Shaping a minibinder against a Bacillaceae polyketide cyclase

The surface that the binder covered on this polyketide cyclase from Bacillaceae was built from short helical stretches and their neighbouring strands and loops, with hydrophobic side chains bordered by polar and charged ones. The 79-residue minibinder met it with its second and third helices. All structures and binding effects here came from computer prediction, and none was measured at the bench.

Target sequence: MWNYEHVIFTTSSPTSIWNLYQDISRWSKWDDEIIEAHLEGPFTTGSIGTLTVLNQKPSTFTLKGVKENRSFTNVMLIDELNIQISFYHYINNADSQTKITHGVSISGPHAKEIGDQIGPLLTKNIPHSMDRLVKLAGETE

Starting binder: MSKEELLEAFLRGAVVKELGPELAKASPSKLPYIDALIKFVVQNAVSADASPEDLPKIAKSLVNLAEKLLKEEEDDDDD

In silico complex, binder last:
């Protein structure tokens, strides 16, 4: 298994962050690698969506661990490699601030080695996207 | 040729150059996996806009992983 995680703190409320998570059409406004995203059905566990990132073909994901104002994960299967990539997102209270965690887990055969090779490429924009997320949340509060 | 196609040709060429004999004797099930691995690495390098300076490192890491996969004995049947 391969893992990566980045954490920031903000004065924005959990609800403000959650509203940006659950409105999948706005993901491209805070994550500038995302060209477009679509979800079939409600923002709930089990819903299937598609995500198009810059210079890639659209990819399918499934939502898991959706808990209003607390978490969601979008899971991608790379069938040809028999691996799973999970992009997890947590919102927690931390004293008078909101703690936001974005992370990536890669599991399956050779996940550690594959992650060591592509993980830096896959995750290099995460800190920047989180800063934009918080900035956008402050503008819409 | 697109940037993706050129990068794939470069990375696949590195794998074939370094591991041609191992690929030739590999079990049939390993070849599709290695093909998928090459394409997956290409996709991530394109998405991250990898620089020409990074390509030799990416190629070396890919060759090392492909070699490890090819050396996984199924056994000889046991072995």
């Amino acid at each position: 298994m391969w893992n990566y995680e980045h954490v920031i703190f903000t004065t924005s409320s959990p609800t403000s962050i959650w509203n940006l998570y659950q409105d999948i059409s706005r993901w491209s406004k805070w994550d500038d690698e995302i060209i477009e995203a679509h979800l079939e059905g409600p923002f709930t566990t089990g819903s299937i969506g598609t995500l198009t990132v810059l210079n890639q073909k659209p990819s399918t994901f499934t939502l898991k661990g959706v808990k209003e104002n607390r978490s969601f994960t979008n899971v991608m299967l790379i069938d040809e490699l028999n691996i799973q990539i999970s992009f997890y997102h947590y919102i927690n209270n931390a004293d008078s601030q909101t703690k936001i965690t974005h992370g990536v887990s890669i599991s399956g055969p050779h996940a550690k080695e594959i992650g060591d090779q592509i993980g830096p490429l896959l995750t290099k924009n995460i800190p920047h996207s989180m800063d934009r997320l918080v900035k956008l949340a402050g503008e819409t509060e | 040729m697109s940037k993706e196609e050129l990068l794939e040709a470069f990375l696949r060429g590195a794998v074939v150059k370094e591991l041609g004999p191992e690929l030739a004797k590999a079990s049939p099930s390993k070849l599709p996996y290695i093909d998928a691995l090459i394409k997956f690495v290409v996709q991530n390098a394109v998405s991250a806009d990898a620089s020409p300076e990074d390509l030799p490192k990416i190629a070396k890491s890919l060759v090392n992983l492909a070699e490890k996969l090819l050396k996984e004995e199924e056994d000889d049947d046991d072995d």

Each mutant was compared with its parent, the best design up to that point. Mutations always refer to the binder.

In the mutant combining Tyr33→Leu, Leu37→Ile, Ala48→Leu and Ser61→Asp, the predicted hold on the target was far weaker. The binder's Tyr33 had packed against target Leu81 and His110 and hydrogen-bonded to the backbone of Leu81 and Pro109, while its Ala48 had rested on target Leu121. Leucine cannot offer a side-chain hydrogen bond, but with no reliable complex emerging, the blame could not be apportioned.

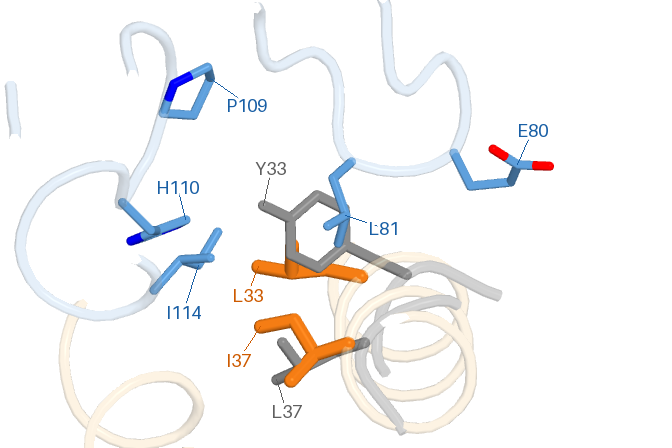
Tyr33→Leu and Leu37→Ile near target Leu81, Pro109, His110 and Ile114, with old side chains gray, new ones orange and target residues blue. Only one of the repeated predictions is pictured each time, with dashes for its possible hydrogen bonds; some don't hold up in repeat predictions, and the text doesn't count them.

Introduced alone, Tyr33→Phe produced a loss in predicted binding, and the binder's placement became uncertain. Phenylalanine keeps the ring and removes only the hydroxyl, which suggested that this polar tip helped seat the starting design against the target backbone.

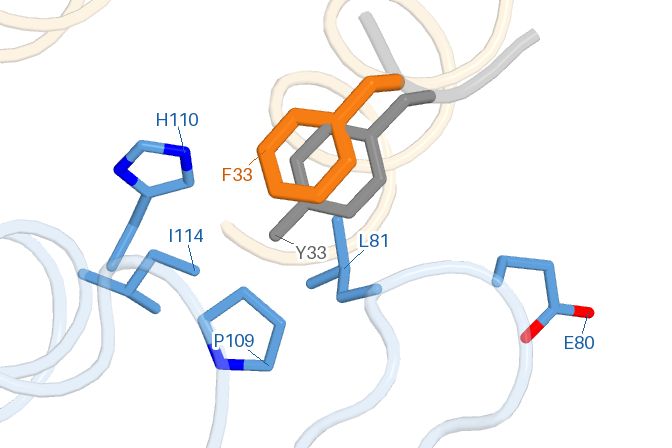
Tyr33→Phe beside target Leu81, Pro109 and His110.

Leu37→Ile by itself was predicted to bind more loosely than the parent, with no dependable pose. The leucine had only grazed target Leu81 and Ile114, so contacts explained little. Isoleucine branches closer to the backbone and may have fitted the second helix less comfortably.

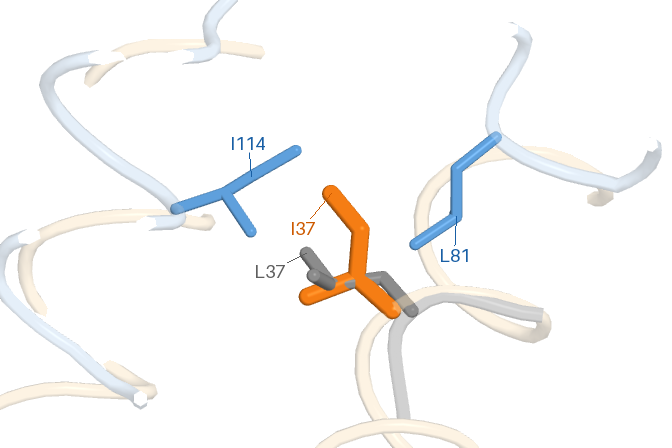
Leu37→Ile near target Leu81 and Ile114.

Following Leu69→Ser, the binder was expected to bind much less tightly, and it found no settled position. Leu69, on the third helix, had lain against target His110. A small polar serine probably could not cover that ring as the leucine had.

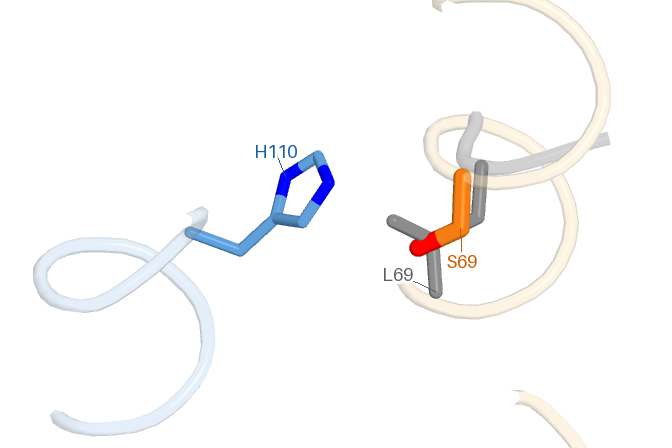
Leu69→Ser opposite target His110.

In the Leu65→Phe mutant, the modelled hold was far stronger. Leucine had packed on target Glu113 and Ile114; phenylalanine kept both and reached His110 as well. Elsewhere, the binder's Ser61 gained a hydrogen bond to target Gln117, and its Phe40 lost touch with target Ile83. The broad ring plausibly filled this part of the interface better. This mutant became the parent.

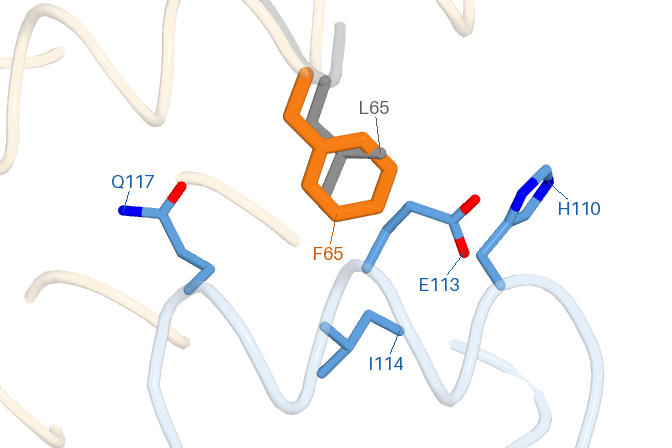
Leu65→Phe among target His110, Glu113, Ile114 and Gln117.

Introduced together, Phe40→Leu, Val41→Gln, Val46→Asn and Ile58→Trp produced a large loss in computed binding and left the pose unresolved. The binder's Phe40 had sat among target Ile78, Leu81, Ile85, Ile114 and Ile118, its Val41 on Gln117 and Ile118, and its Val46 on Asn55. Turning both valines polar may have spoiled that packing, though bulky tryptophan near target Gln117 was another suspect.

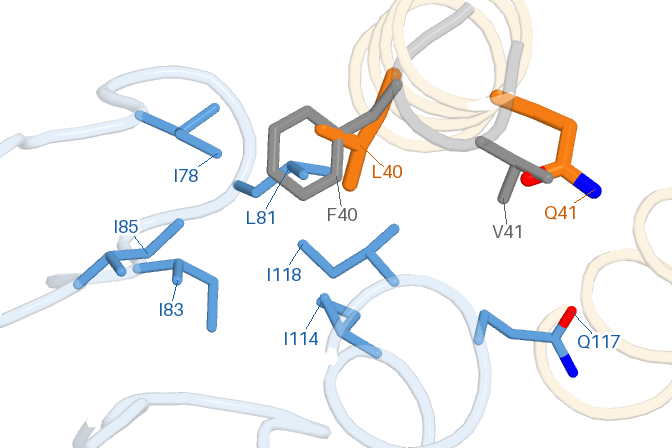
Phe40→Leu and Val41→Gln facing target Leu81, Ile114, Gln117 and Ile118.

The set Tyr33→Phe, Phe40→Met, Ala48→Lys and Glu72→Phe was predicted to be far looser than the parent, and gave no trustworthy complex. It repeated the hydroxyl removal already disfavored alone, put a flexible chain into the target's hydrophobic patch, and brought a charge beside target Leu121. Their separate costs remained unknown.

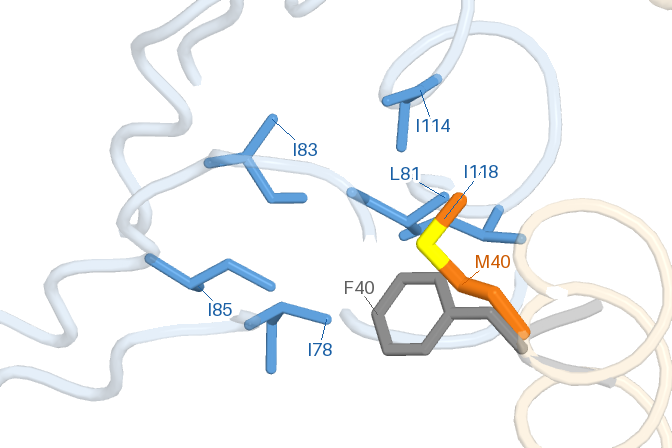
Phe40→Met, overlaid on the parent's pose, among target Ile78, Leu81, Ile85, Ile114 and Ile118.

Following Asn44→Ser, the binder was expected to bind much less tightly. Yet serine packed on target Ile118 and Leu121 just as asparagine had, so the contacts did not account for the drop.

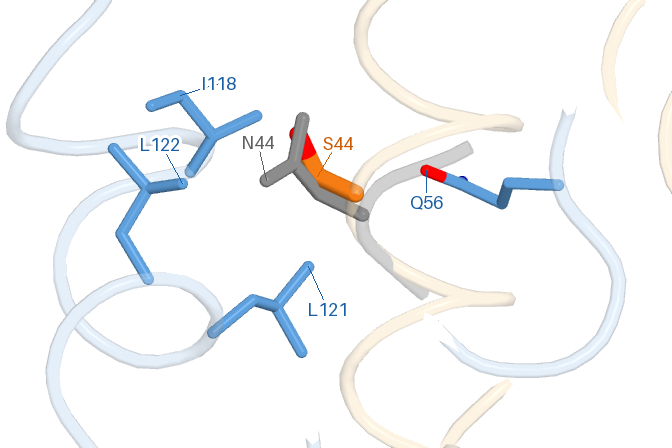
Asn44→Ser near target Ile118 and Leu121.

In the Asn44→His mutant, the predicted hold was also far weaker. Histidine retained target Ile118 and Leu121, the binder's Phe40 traded target Ile85 for Ile83, and its Gln43 gained a hydrogen bond to target Gln56. With both a smaller and a larger residue faring badly, this parent seemed sensitive to the exact fit at position 44.

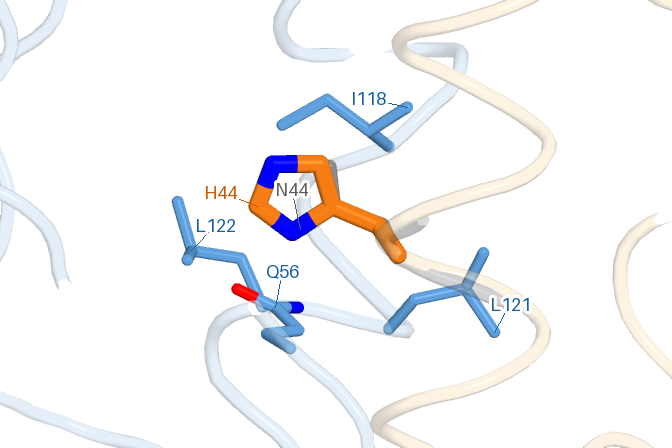
Asn44→His beside target Gln56, Ile118 and Leu121.

Introduced as a group, Asn44→Asp, Ala45→Asp, Leu69→Arg and Glu72→Gln produced a large loss in modelled binding, with no credible pose. The aspartates put negative charge by target Ile118 and Leu121, where shedding water would be costly, and arginine replaced the leucine on target His110. Either could have contributed.

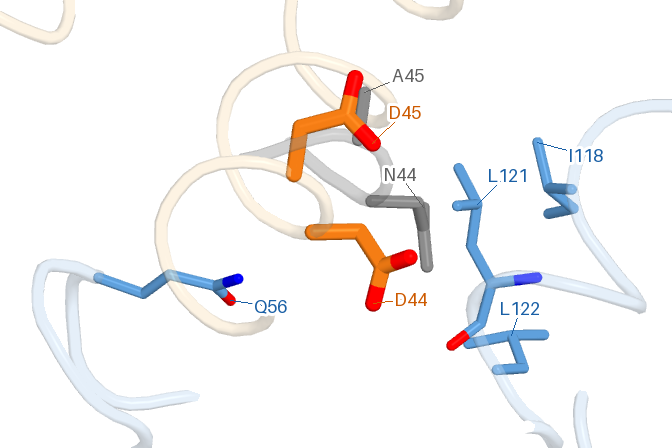
Asn44→Asp and Ala45→Asp near target Ile118 and Leu121.

Asp35→Ser, Asn64→Pro, Ala66→Val and Asp78→Ala together were predicted to be looser than the parent. None of these positions touched the target consistently, before or after. The binder's Leu62 gained packing on target Gln117, while its Tyr33 lost the hydrogen bond to target Leu81. An indirect effect seemed likely, perhaps proline distorting the third helix next to Phe65.

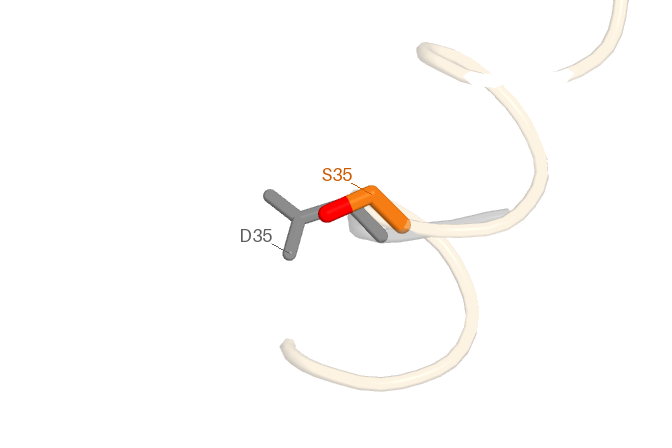
Asp35→Ser, with no target residue near enough to draw.

Following Ile58→Met, the binder was expected to bind less tightly. The backbone hydrogen bond with target Gln117 survived, leaving no lost contact to explain the result. Isoleucine's compact shape may have supported the third helix better.

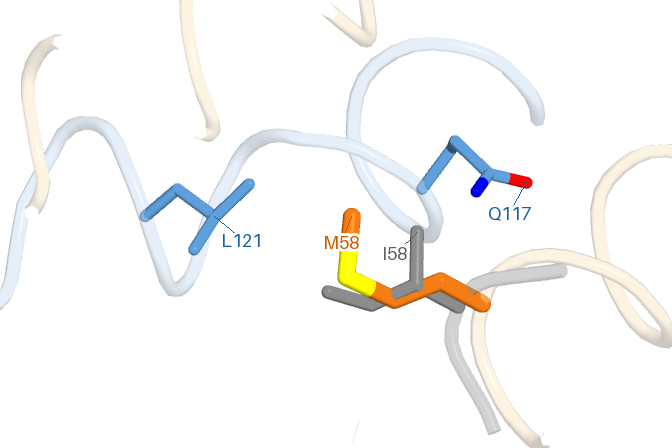
Ile58→Met near target Gln117 and Leu121.

In the Ser61→Lys mutant, the computed hold was essentially unchanged. Serine's hydrogen bond to target Gln117 gave way to one from lysine to the backbone of target Asp116, apparently an even exchange. The binder's Tyr33 also lost its bond to target Leu81, so that bond did not look indispensable. The parent kept serine.

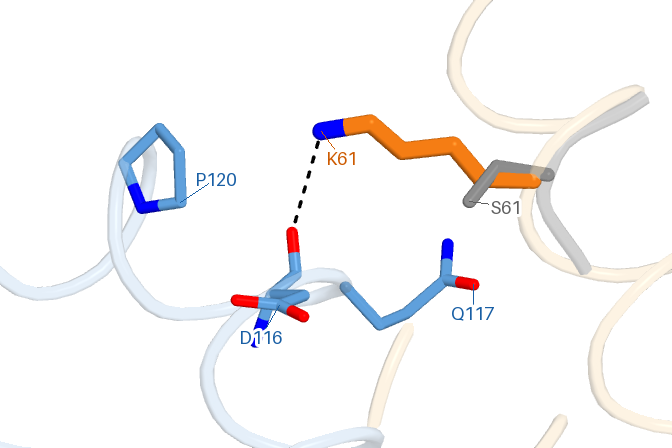
Ser61→Lys beside target Asp116, Gln117 and Pro120.

Introduced together, Glu4→Leu, Tyr33→Leu, Gln43→Arg and Leu62→Val produced a large loss in predicted binding, and the binder could not be placed reliably. Its Gln43 and Leu62 had made backbone hydrogen bonds with target Gln56 and Gln117, respectively. Removing the tyrosine ring from target Leu81 and His110 was a plausible cause, though not an isolated one.

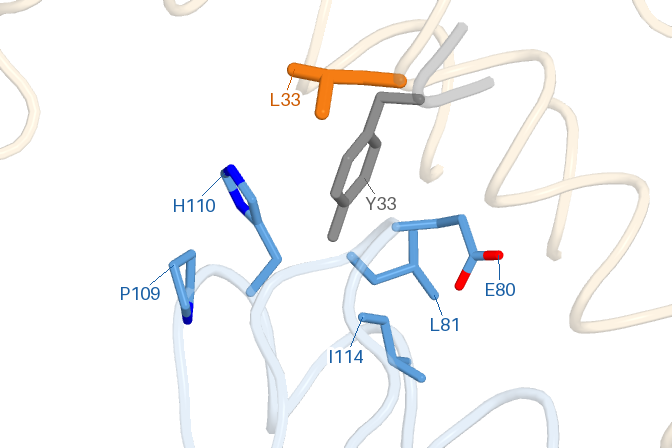
Tyr33→Leu near target Leu81, Pro109 and His110.

The combination Leu6→Arg, Phe40→Leu, Asn44→Ser and Ser47→Lys was predicted to be tighter than the parent. Ser47 had hydrogen-bonded to target Gln56; the longer lysine packed on target Glu33 and Val53, formed a salt bridge with that glutamate and hydrogen-bonded to the backbone of target Leu122. The binder's Leu40 kept only target Leu81 and Ile118, its Ser44 stayed on Ile118 and Leu121, and its Arg6 made no lasting contact. Its Val46 added packing on target Gln56, while its Tyr33 lost the bond to Leu81.

Lysine's new partners offered an attractive explanation, but no mutant tested it alone. Asn44→Ser had been strongly disfavored by itself, so its effect evidently depended on its company or was outweighed. All four mutations passed into the new parent.

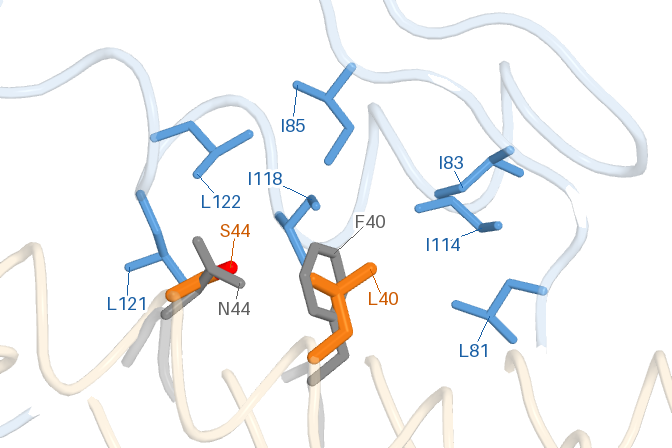
Phe40→Leu and Asn44→Ser facing target Leu81, Ile118 and Leu121.

Following Val16→Gln, the binder was expected to bind about as tightly as the parent. Neither residue at this first-helix position engaged the target steadily, which fitted the neutral result. Valine was retained.

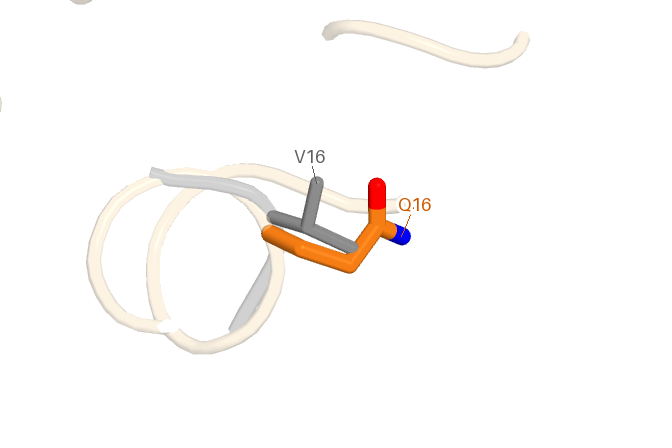
Val16→Gln, with no target residue within drawing range.

In the mutant carrying Lys3→Pro, Tyr33→Ser, Lys47→Glu and Ala48→Glu, the modelled hold was far weaker and the pose indeterminate. Reversing the charge at position 47 would turn attraction to target Glu33 into repulsion. However, the binder also lost its ring against target Leu81 and His110 and gained a charge by Leu121, so this did not single out the salt bridge.

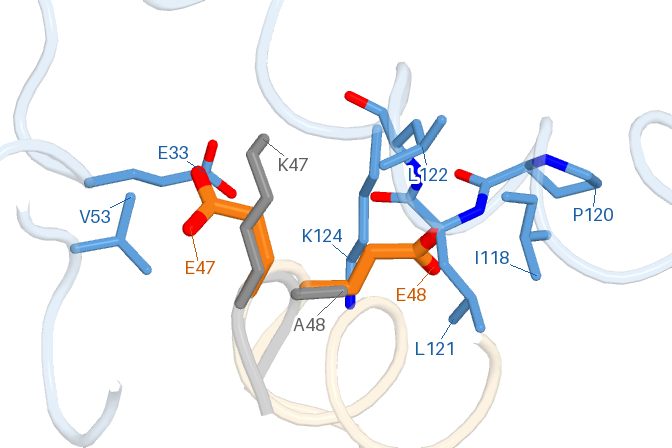
Lys47→Glu and Ala48→Glu, overlaid on the parent's pose, near target Glu33, Val53, Leu121 and Leu122.

Introduced into the parent, Glu4→Asn produced no net change in predicted binding. Glutamate had merely brushed target Asn55 and Gln56. Asparagine hydrogen-bonded to the Asn55 backbone, but the binder's Val46 lost its packing on Gln56, perhaps cancelling any benefit. The mutation was not kept.

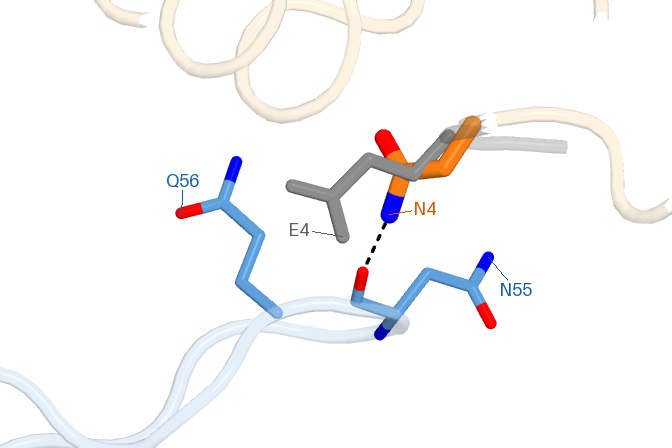
Glu4→Asn beside target Asn55 and Gln56.

Tyr33→His, Leu40→Met, Val46→Met and Glu72→Asp together were predicted to be far looser than the parent, with no convincing pose. They altered the packing on target Leu81, His110 and Ile118 and on the target's Asn55–Gln56 loop all at once. Histidine's smaller, more polar ring and the flexible methionines may have fitted less snugly.

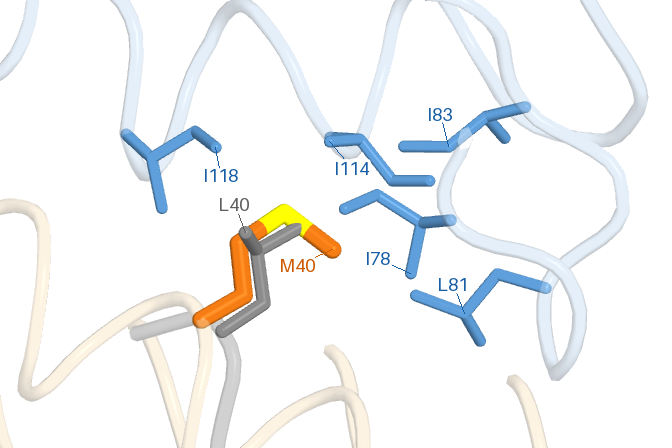
Leu40→Met among target Leu81, Ile114 and Ile118.

The best design overall therefore carried Leu6→Arg, Phe40→Leu, Asn44→Ser, Ser47→Lys and Leu65→Phe. Its interface was modelled with confidence, and it was predicted to bind far better than the starting binder.

Final binder: MSKEERLEAFLRGAVVKELGPELAKASPSKLPYIDALIKLVVQSAVKADASPEDLPKIAKSLVNFAEKLLKEEEDDDDD

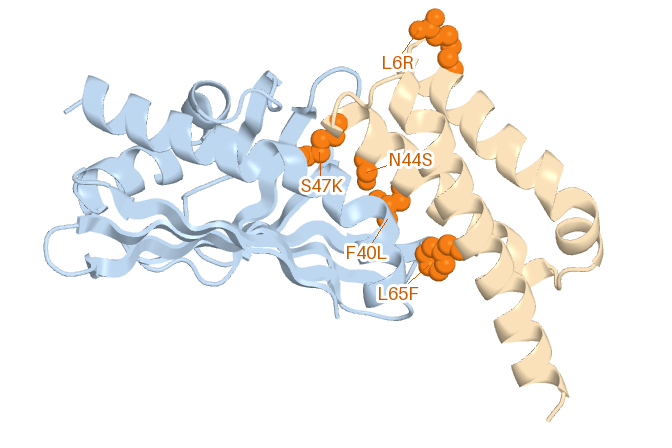
The whole final complex, with the target pale blue, the binder pale orange and side chains that differ from the start as orange spheres.

Taken together, the predictions favored hydrophobic cover for the target's Leu81, Ile114, Ile118 and Leu121 and for the ring of its His110. On the binder's third helix, that meant phenylalanine at 65, the clearest single gain, and leucine at 69, with isoleucine preferred to methionine at 58. On the second, it meant tyrosine at 33, where every replacement tried belonged to a poorer mutant, and leucine at 37. The best design completed this face with leucine at 40, valines at 41 and 46, and alanines at 36 and 48.

Around the edge, the predictions favored a design with lysine at binder position 47 reaching target Glu33, accompanied by Arg6, Leu40 and Ser44, and they accepted either serine or lysine as a hydrogen-bonding residue at 61. They argued against changing position 44 on its own or putting a small polar residue at 69. More tentatively, since these changes came only in groups, they disfavored charges beside target Ile118 and Leu121, an acidic residue facing target Glu33, and proline within the binder's third helix.